Tuning a minibinder against a phage head-tail connector protein

A histidine sits midway along a helical stretch of the target's binding site, a polar ring with a phenylalanine and a methionine on one side and a leucine and a valine on the other. The target is a phage gp6-like head-tail connector protein from Bacillota, possibly a single domain of it, and the binder is a helical miniprotein of 94 residues. Nothing here has been measured at the bench: the structures and all effects on binding are a model's predictions.

Target sequence: MDEKILLDLTKYRLGISTNVRDAYISAIIKATIKELEDEKGLKLESKNDNHVLFIADYCAWRYLSRDKDGAMPRDLQFRMHNLLVHNK

Starting binder: QRARRFVEAVLRFLRELFEPYLENPDSRDRFERYEQRYREFFSSLGGNPSARDYRRLLSIAELHADYFVDAGGIDRRERRRYRRRFRRRFRRFQ

Modelled complex:
Amino acid sequence: MDEKILLDLTKYRLGISTNVRDAYISAIIKATIKELEDEKGLKLESKNDNHVLFIADYCAWRYLSRDKDGAMPRDLQFRMHNLLVHNK
Amino acid sequence: QRARRFVEAVLRFLRELFEPYLENPDSRDRFERYEQRYREFFSSLGGNPSARDYRRLLSIAELHADYFVDAGGIDRRERRRYRRRFRRRFRRFQ
């Protein structure tokens, strides 16, 4: 996965224009890729726009939820389920 | 077969986990639809699921449990407990 593109998309989703939080957001991106590949069993493809956008949205959710113990939003849950079912 | 026994163990664990909530007919019907979808997914994997396929099976089961909990209005703190128990029970497949 191209982590620079993911950083830009995640920041865009969050409405963040500064670089002050880049190291923190990059750490979330790395942890997210590892979780999706190693724990969820997804094979992520860098040229798959659906994968790229999902990762960016998932990372944005993890960033926003860092001080709450909330369930993943329903739309992300459905997108995760569809990815898992169709990821041969 | 090993993969079939794994799927049945997952489904049995989930049914035992949610048994108190299945007295409601609408909840039971919803739970049974998730069981059917899970078996359909398992059937799509062919005869020799890979290690990655077992992780997908576990992840989908966890999501189905989350769907059931959310639809039933069950306390979100119970979700952490169910997830922890589920991951502990099936740790060797992760």

That histidine is the target's H81. The site takes in its neighbors Q77, F78, M80, L84 and V85, the chain end at N87 and K88, a charged stretch running from E37 to K43, and a loop bearing D69. The binder meets this surface mainly with its third helix. Each trial mutates the reference, meaning the best design so far, and is compared with it.

Trial 1 is R52→E, in the binder's third helix. The arginine hydrogen bonds to the backbone of the target's G41, N87 and K88 and to the N87 side chain, and it rests against G41 and K43, close to the lysine's positive charge. The mutation is predicted to destabilize the complex severely, and the reference stays. The variant cannot be placed on the target with any confidence. Although an acid might seem a natural partner for K43, glutamate is shorter than arginine and cannot donate hydrogen bonds to backbone carbonyls. Those bonds probably matter more than the nearby repulsion.

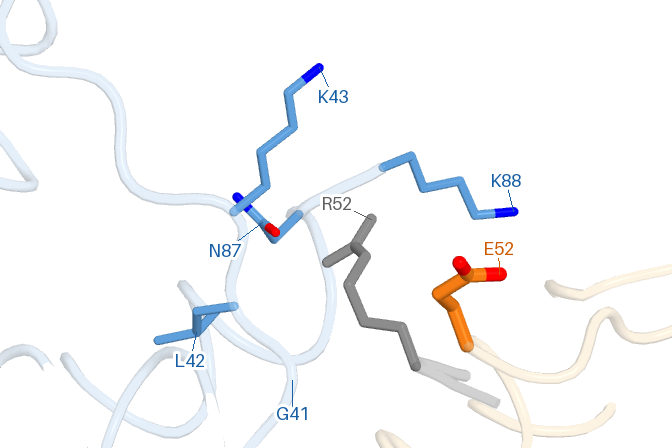
Binder mutation R52→E beside the target's G41, K43, N87 and K88, with the old side chain in gray, the new one in orange and target residues in blue. Throughout, dashed lines are the polar contacts of just the one model drawn; only those that persist from model to model count as bonds in the text.

Trial 2 combines S43→A + S59→A + R79→K. The binder's S43, in the second helix, has no lasting contact with the target. Its S59, in the third, hydrogen bonds to the backbone of the target's K40 and lies against K40 and L84, while its R79, in the fourth, only grazes the target's A71 and Q77. Together the mutations are predicted to stabilize the complex, and all three enter the reference.

The binder's A59 gives up the hydrogen bond but still fits against K40 and L84, its A43 makes no steady contact, and its K79 brushes the target's G70 and A71. Elsewhere, the binder's Y67 trades contact with the target's F78 for R74, and the binder's D70 and R76 settle against the target's A71 and D69, respectively. Alanine favors helices and may suit a spot beside leucine better than serine does, but no single mutation can take the credit.

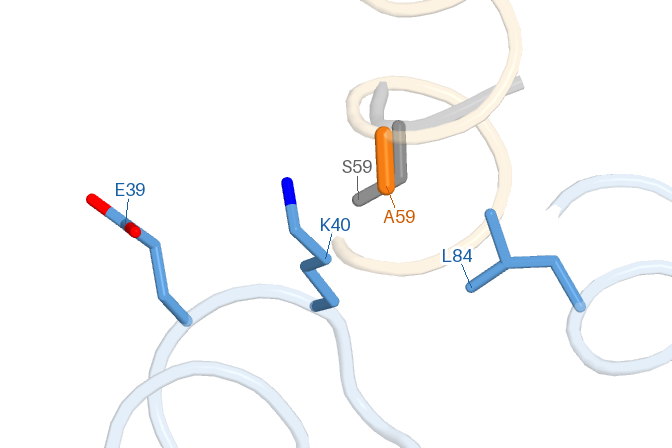
Binder mutation S59→A with the target's E39, K40 and L84.

Trial 3 pairs F41→I + V69→H. The binder's F41 reaches from the second helix to the target's V85, whereas its V69, in the third helix, makes no regular contact. Stabilization of the complex is predicted, so both mutations are carried forward. The new isoleucine still touches V85, the binder's I60 firms up its own contact with that valine, and the new histidine stays off the interface. A smaller hydrophobic side chain at 41 may let the two isoleucines close around V85, though an indirect effect of the histidine cannot be excluded.

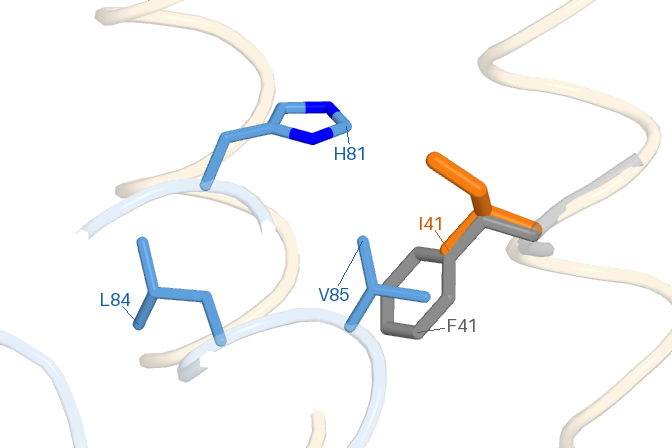
Binder mutation F41→I near the target's H81, L84 and V85.

Trial 4 makes Y21→H + R33→H + R76→A. The binder's Y21 and R33, in the first and second helices, have no steady partners on the target, and its R76, in the fourth, lightly touches the target's D69. This set is predicted to destabilize the complex and is dropped. Neither histidine engages the target, and the alanine still skims D69, so the contacts do not explain the loss. An effect on the binder's own fold is one possibility.

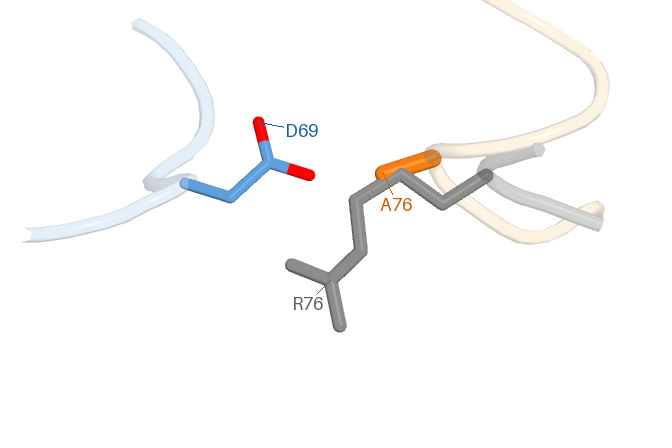
Binder mutation R76→A next to the target's D69.

Trial 5 is E16→R + Q36→R + R76→A. The binder's E16 and Q36, in the first and second helices, make no sustained contact, and R76 again just meets the target's D69. The predicted stability of the complex is about the same, and the reference is kept. The new arginines find no partner, and the alanine remains at the fringe of D69. Extra positive charge away from the interface seems to offer little. Since R76→A is tolerated here, it looks a less likely cause of the loss in trial 4.

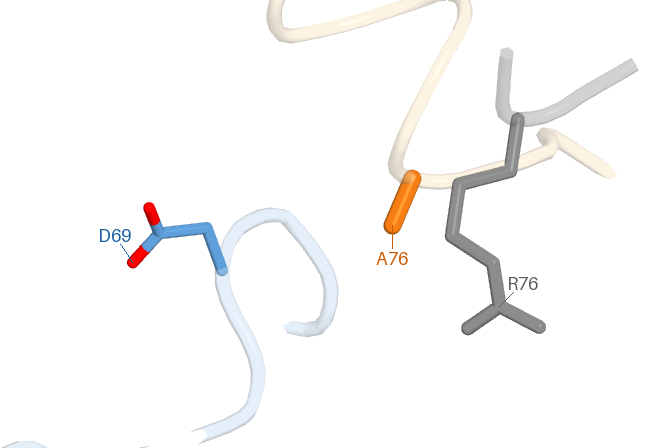
Binder mutation R76→A and the target's loop residue D69.

Trial 6, Y67→F, removes a hydroxyl from the binder's third helix. In the current reference, the tyrosine lies against the target's Q77, F78 and H81 and hydrogen bonds to the Q77 backbone. The mutation is predicted to stabilize the complex and joins the reference. Phenylalanine keeps the same ring contacts without the hydrogen bond. The binder's R56 also comes to rest on the target's N87, while the binder's D70 loses a hydrogen bond to Q77. The ring appears to be the useful part of this residue. A hydroxyl must shed water to enter an interface, and its bond here may not repay that cost.

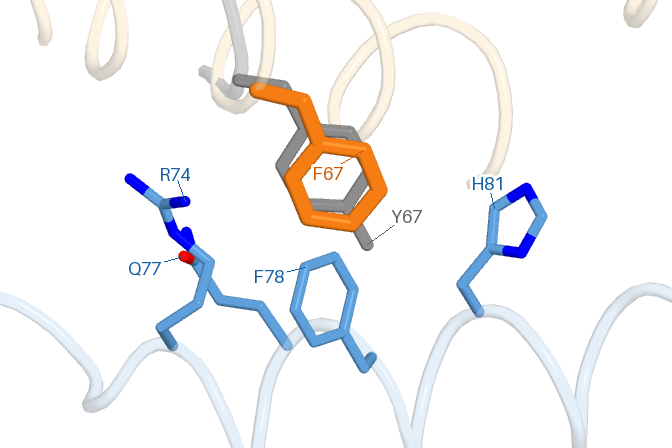
Binder mutation Y67→F among the target's R74, Q77, F78 and H81.

Trial 7 brings together R33→H + D70→S + R76→A. The binder's R33 is off the interface, and its D70, in the third helix, grazes the target's R74 and Q77. Its R76 now leans on the target's D69 and hydrogen bonds to that residue's backbone. No appreciable change in the stability of the complex is predicted, and none of the mutations is kept. The serine just reaches R74, while the histidine and alanine have no steady contacts. The bond to the D69 loop seems dispensable, perhaps because water competes well at the edge of the site.

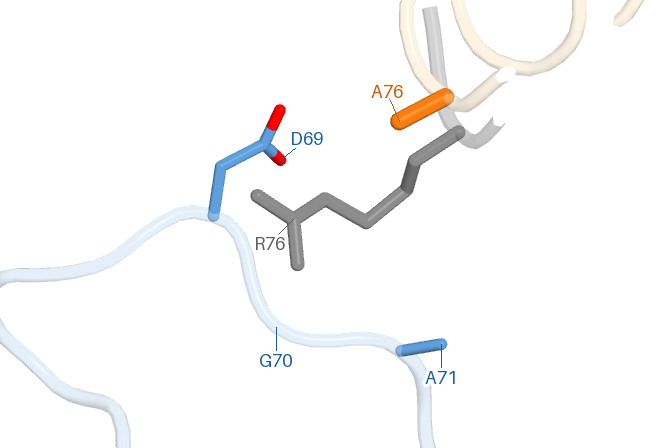
Binder mutation R76→A beside the target's D69, G70 and A71.

Trial 8 is I60→L, at a third-helix position where the binder's isoleucine nestles against the target's L84 and V85. Leucine is predicted to destabilize the complex, so isoleucine stays. The leucine touches both of those residues and H81 as well, but the binder's R56 no longer rests on the target's N87. The two side chains are equal in size and branch at different points, which suggests that shape matters here. Reaching toward H81 may shift the helix out of its best fit.

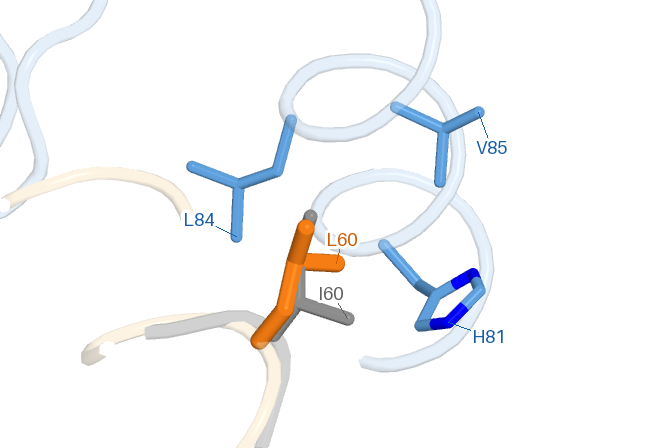
Binder mutation I60→L facing the target's H81, L84 and V85.

Trial 9 takes R33→H alone, replacing a second-helix arginine of the binder that has no regular contact with the target. The complex is predicted to be about as stable as before, and the reference stands. The histidine makes no steady contact either. With both R33→H and R76→A tolerated in other settings, suspicion for trial 4 falls on Y21→H, although that mutation has not been tested separately.

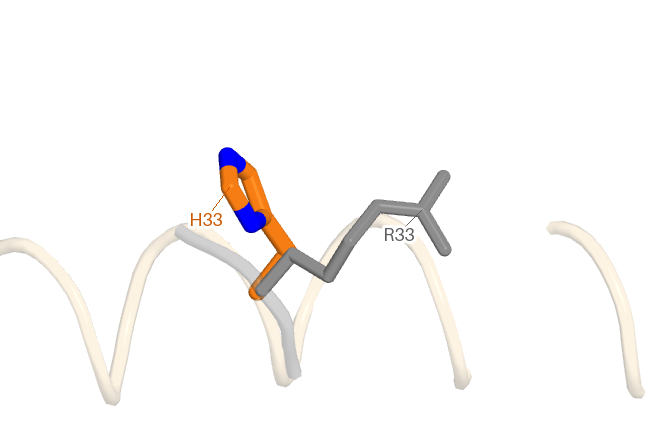
Binder mutation R33→H, with no target residue near enough to draw.

Trial 10 is D70→Q, where the binder's aspartate makes only glancing contact with the target's R74 and Q77. The prediction is for essentially unchanged stability, and the mutation is not adopted. The longer glutamine does form a hydrogen bond with Q77. At the rim of the site, such a bond may simply replace one that each partner already makes with water.

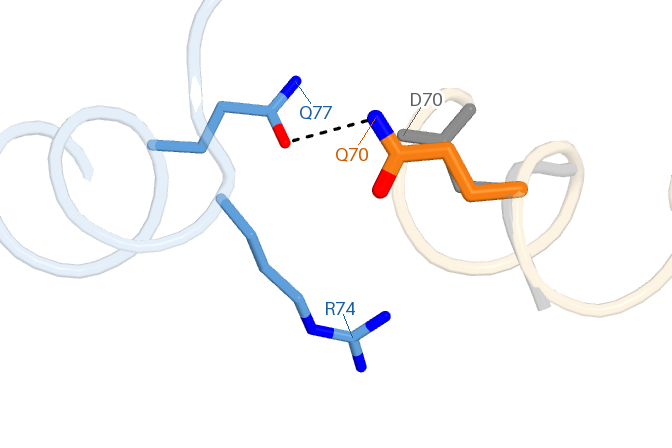
Binder mutation D70→Q with the target's R74 and Q77.

Trial 11 pairs E19→S + R77→A, in the binder's first and fourth helices. Neither original residue holds a contact with the target. The pair is predicted neither to stabilize nor to destabilize the complex noticeably, leaving the reference in place. The shorter side chains also stay out of the interface. Removing one acid and one base preserves the net charge, so the target probably encounters much the same binder.

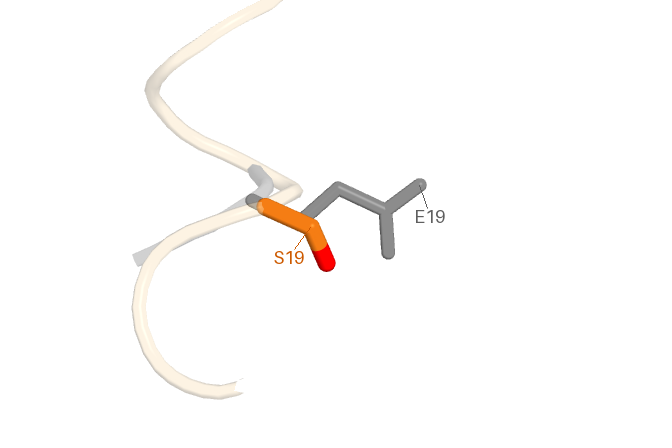
Binder mutation E19→S, too far from the target for any of its residues to be shown.

Trial 12, R37→S, shortens a side chain in the binder's second helix that has no lasting partner on the target. Predicted stability holds roughly level, and the arginine is retained. Serine forms no steady contact either. The position is near the target's V85, but proximity alone does not seem to give it a part in binding.

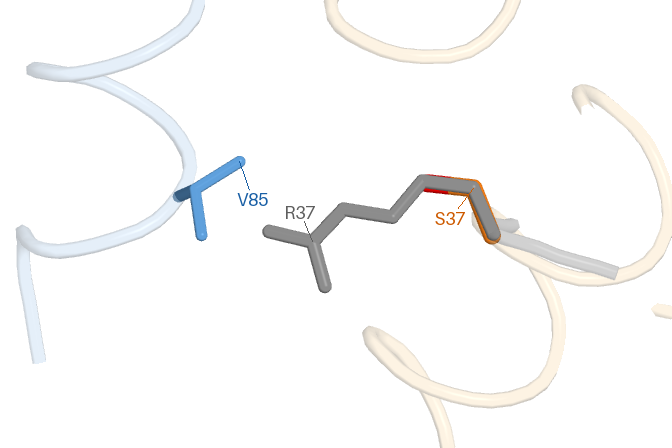
Binder mutation R37→S near the target's V85.

Trial 13 combines I60→Y + A71→D in the binder's third helix. I60 sits against the target's L84 and V85, and A71 brushes the target's R74. A large destabilization of the complex is predicted, and both mutations are discarded. The tyrosine contacts H81 along with L84 and V85, the new aspartate forms no steady pairing with R74, and the binder's D70 regains its hydrogen bond to the target's Q77. Given the result with leucine, a bulky ring at 60 is a plausible cause, but the aspartate may share the blame.

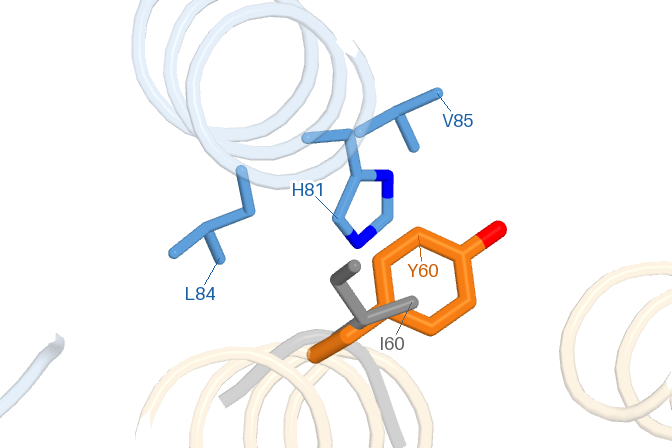
Binder mutation I60→Y against the target's H81, L84 and V85.

Trial 14 isolates R76→A. The binder's arginine lies along the target's D69 and hydrogen bonds to its backbone. The mutation is predicted to leave the complex about equally stable, and the reference is unchanged. Alanine has no steady contact with the loop, which supports the inference from trial 7 that this peripheral bond contributes little.

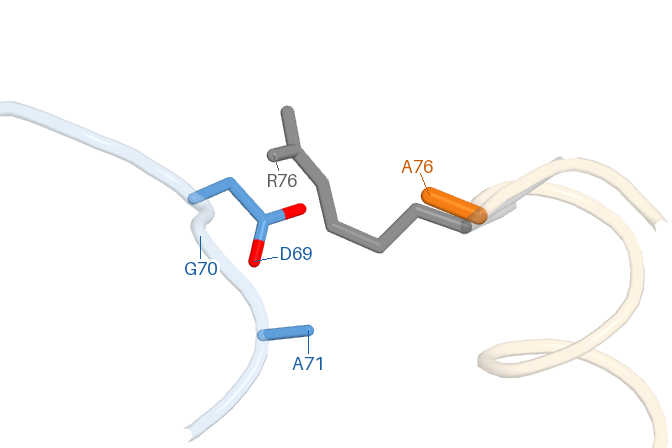
Binder mutation R76→A opposite the target's D69, G70 and A71.

Trial 15 is F67→Y + D70→S + R76→A. The binder's F67 rests on the target's Q77, F78 and H81, its D70 skims R74 and Q77, and its R76 holds the D69 backbone. The combination is predicted to destabilize the complex and is set aside. Tyrosine keeps the ring contacts and restores the bond to the Q77 backbone, the serine and alanine make no steady contacts, and the binder's L63 loses touch with Q77. Because D70→S and R76→A were tolerated in trial 7, and removing the hydroxyl helped in trial 6, its return is the likeliest cause.

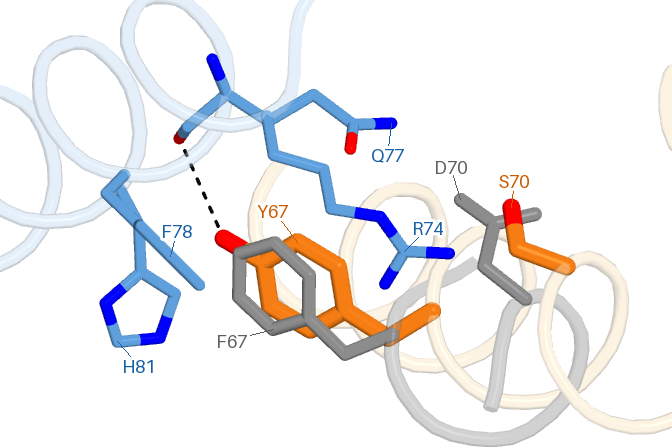
Binder mutations F67→Y + D70→S with the target's R74, Q77, F78 and H81.

Trial 16 is A59→D, where the binder's alanine tucks against the target's K40 and L84. The mutation is predicted to destabilize the complex greatly and is rejected. No reliable binding arrangement emerges for the variant. Despite the neighboring lysine, aspartate would probably force a charge into a tight space beside leucine, not far from the target's acidic E37, D38 and E39.

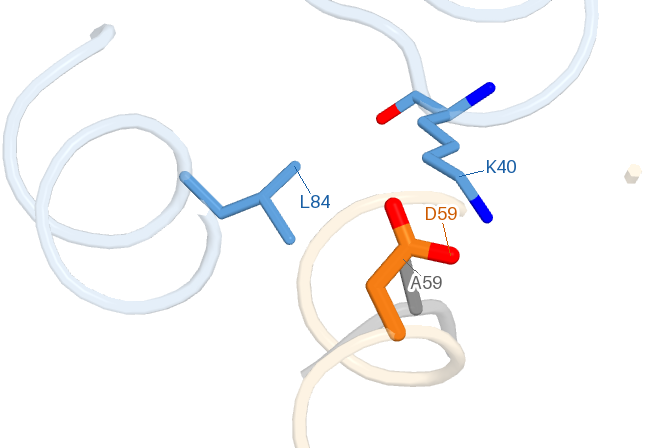
Binder mutation A59→D by the target's K40 and L84, with the variant laid onto the earlier design's pose.

The best design overall is the reference established in trial 6, carrying F41→I + S43→A + S59→A + V69→H + Y67→F + R79→K. Its complex is predicted to be far more stable than the starting one, and its interface is modelled with confidence.

Final binder: QRARRFVEAVLRFLRELFEPYLENPDSRDRFERYEQRYREIFASLGGNPSARDYRRLLAIAELHADFFHDAGGIDRREKRRYRRRFRRRFRRFQ

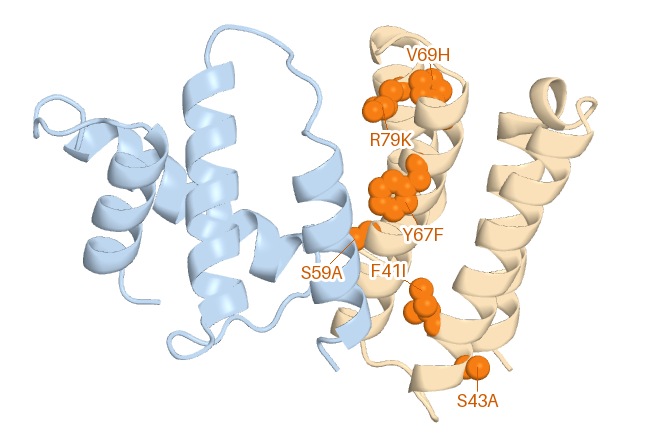
The whole final complex, with the target in pale blue, the binder in pale orange and side chains that differ from the start as orange spheres.

For this target, the predictions favor a binder helix with a well-fitted hydrophobic face and an arginine anchor. The binder's R52 ties the target's G41 backbone to its chain end at N87 and K88. Along the helix, position 59 suits a small, uncharged residue against the target's K40 and L84, position 60 suits isoleucine against L84 and V85, and position 67 suits phenylalanine against Q77, F78 and H81. Isoleucine at binder position 41 also covers V85, though its benefit appears only as part of a pair.

Several other binder residues support the modelled interface without having been varied. R55 and R56 bond to the target's backbone, L63 lies against Q77, M80 and H81, H64 and S44 hydrogen bond to H81 and K88 respectively, and R80 forms a salt bridge with D69.

The predictions argue against acids at binder positions 52 and 59, even with target lysines nearby, against leucine and probably bulkier residues at 60, and against a hydroxyl on the ring at 67. They show little to gain from changing polar contacts at rim positions 70 and 76, and favor a close fit at the center of the site over added hydrogen bonds.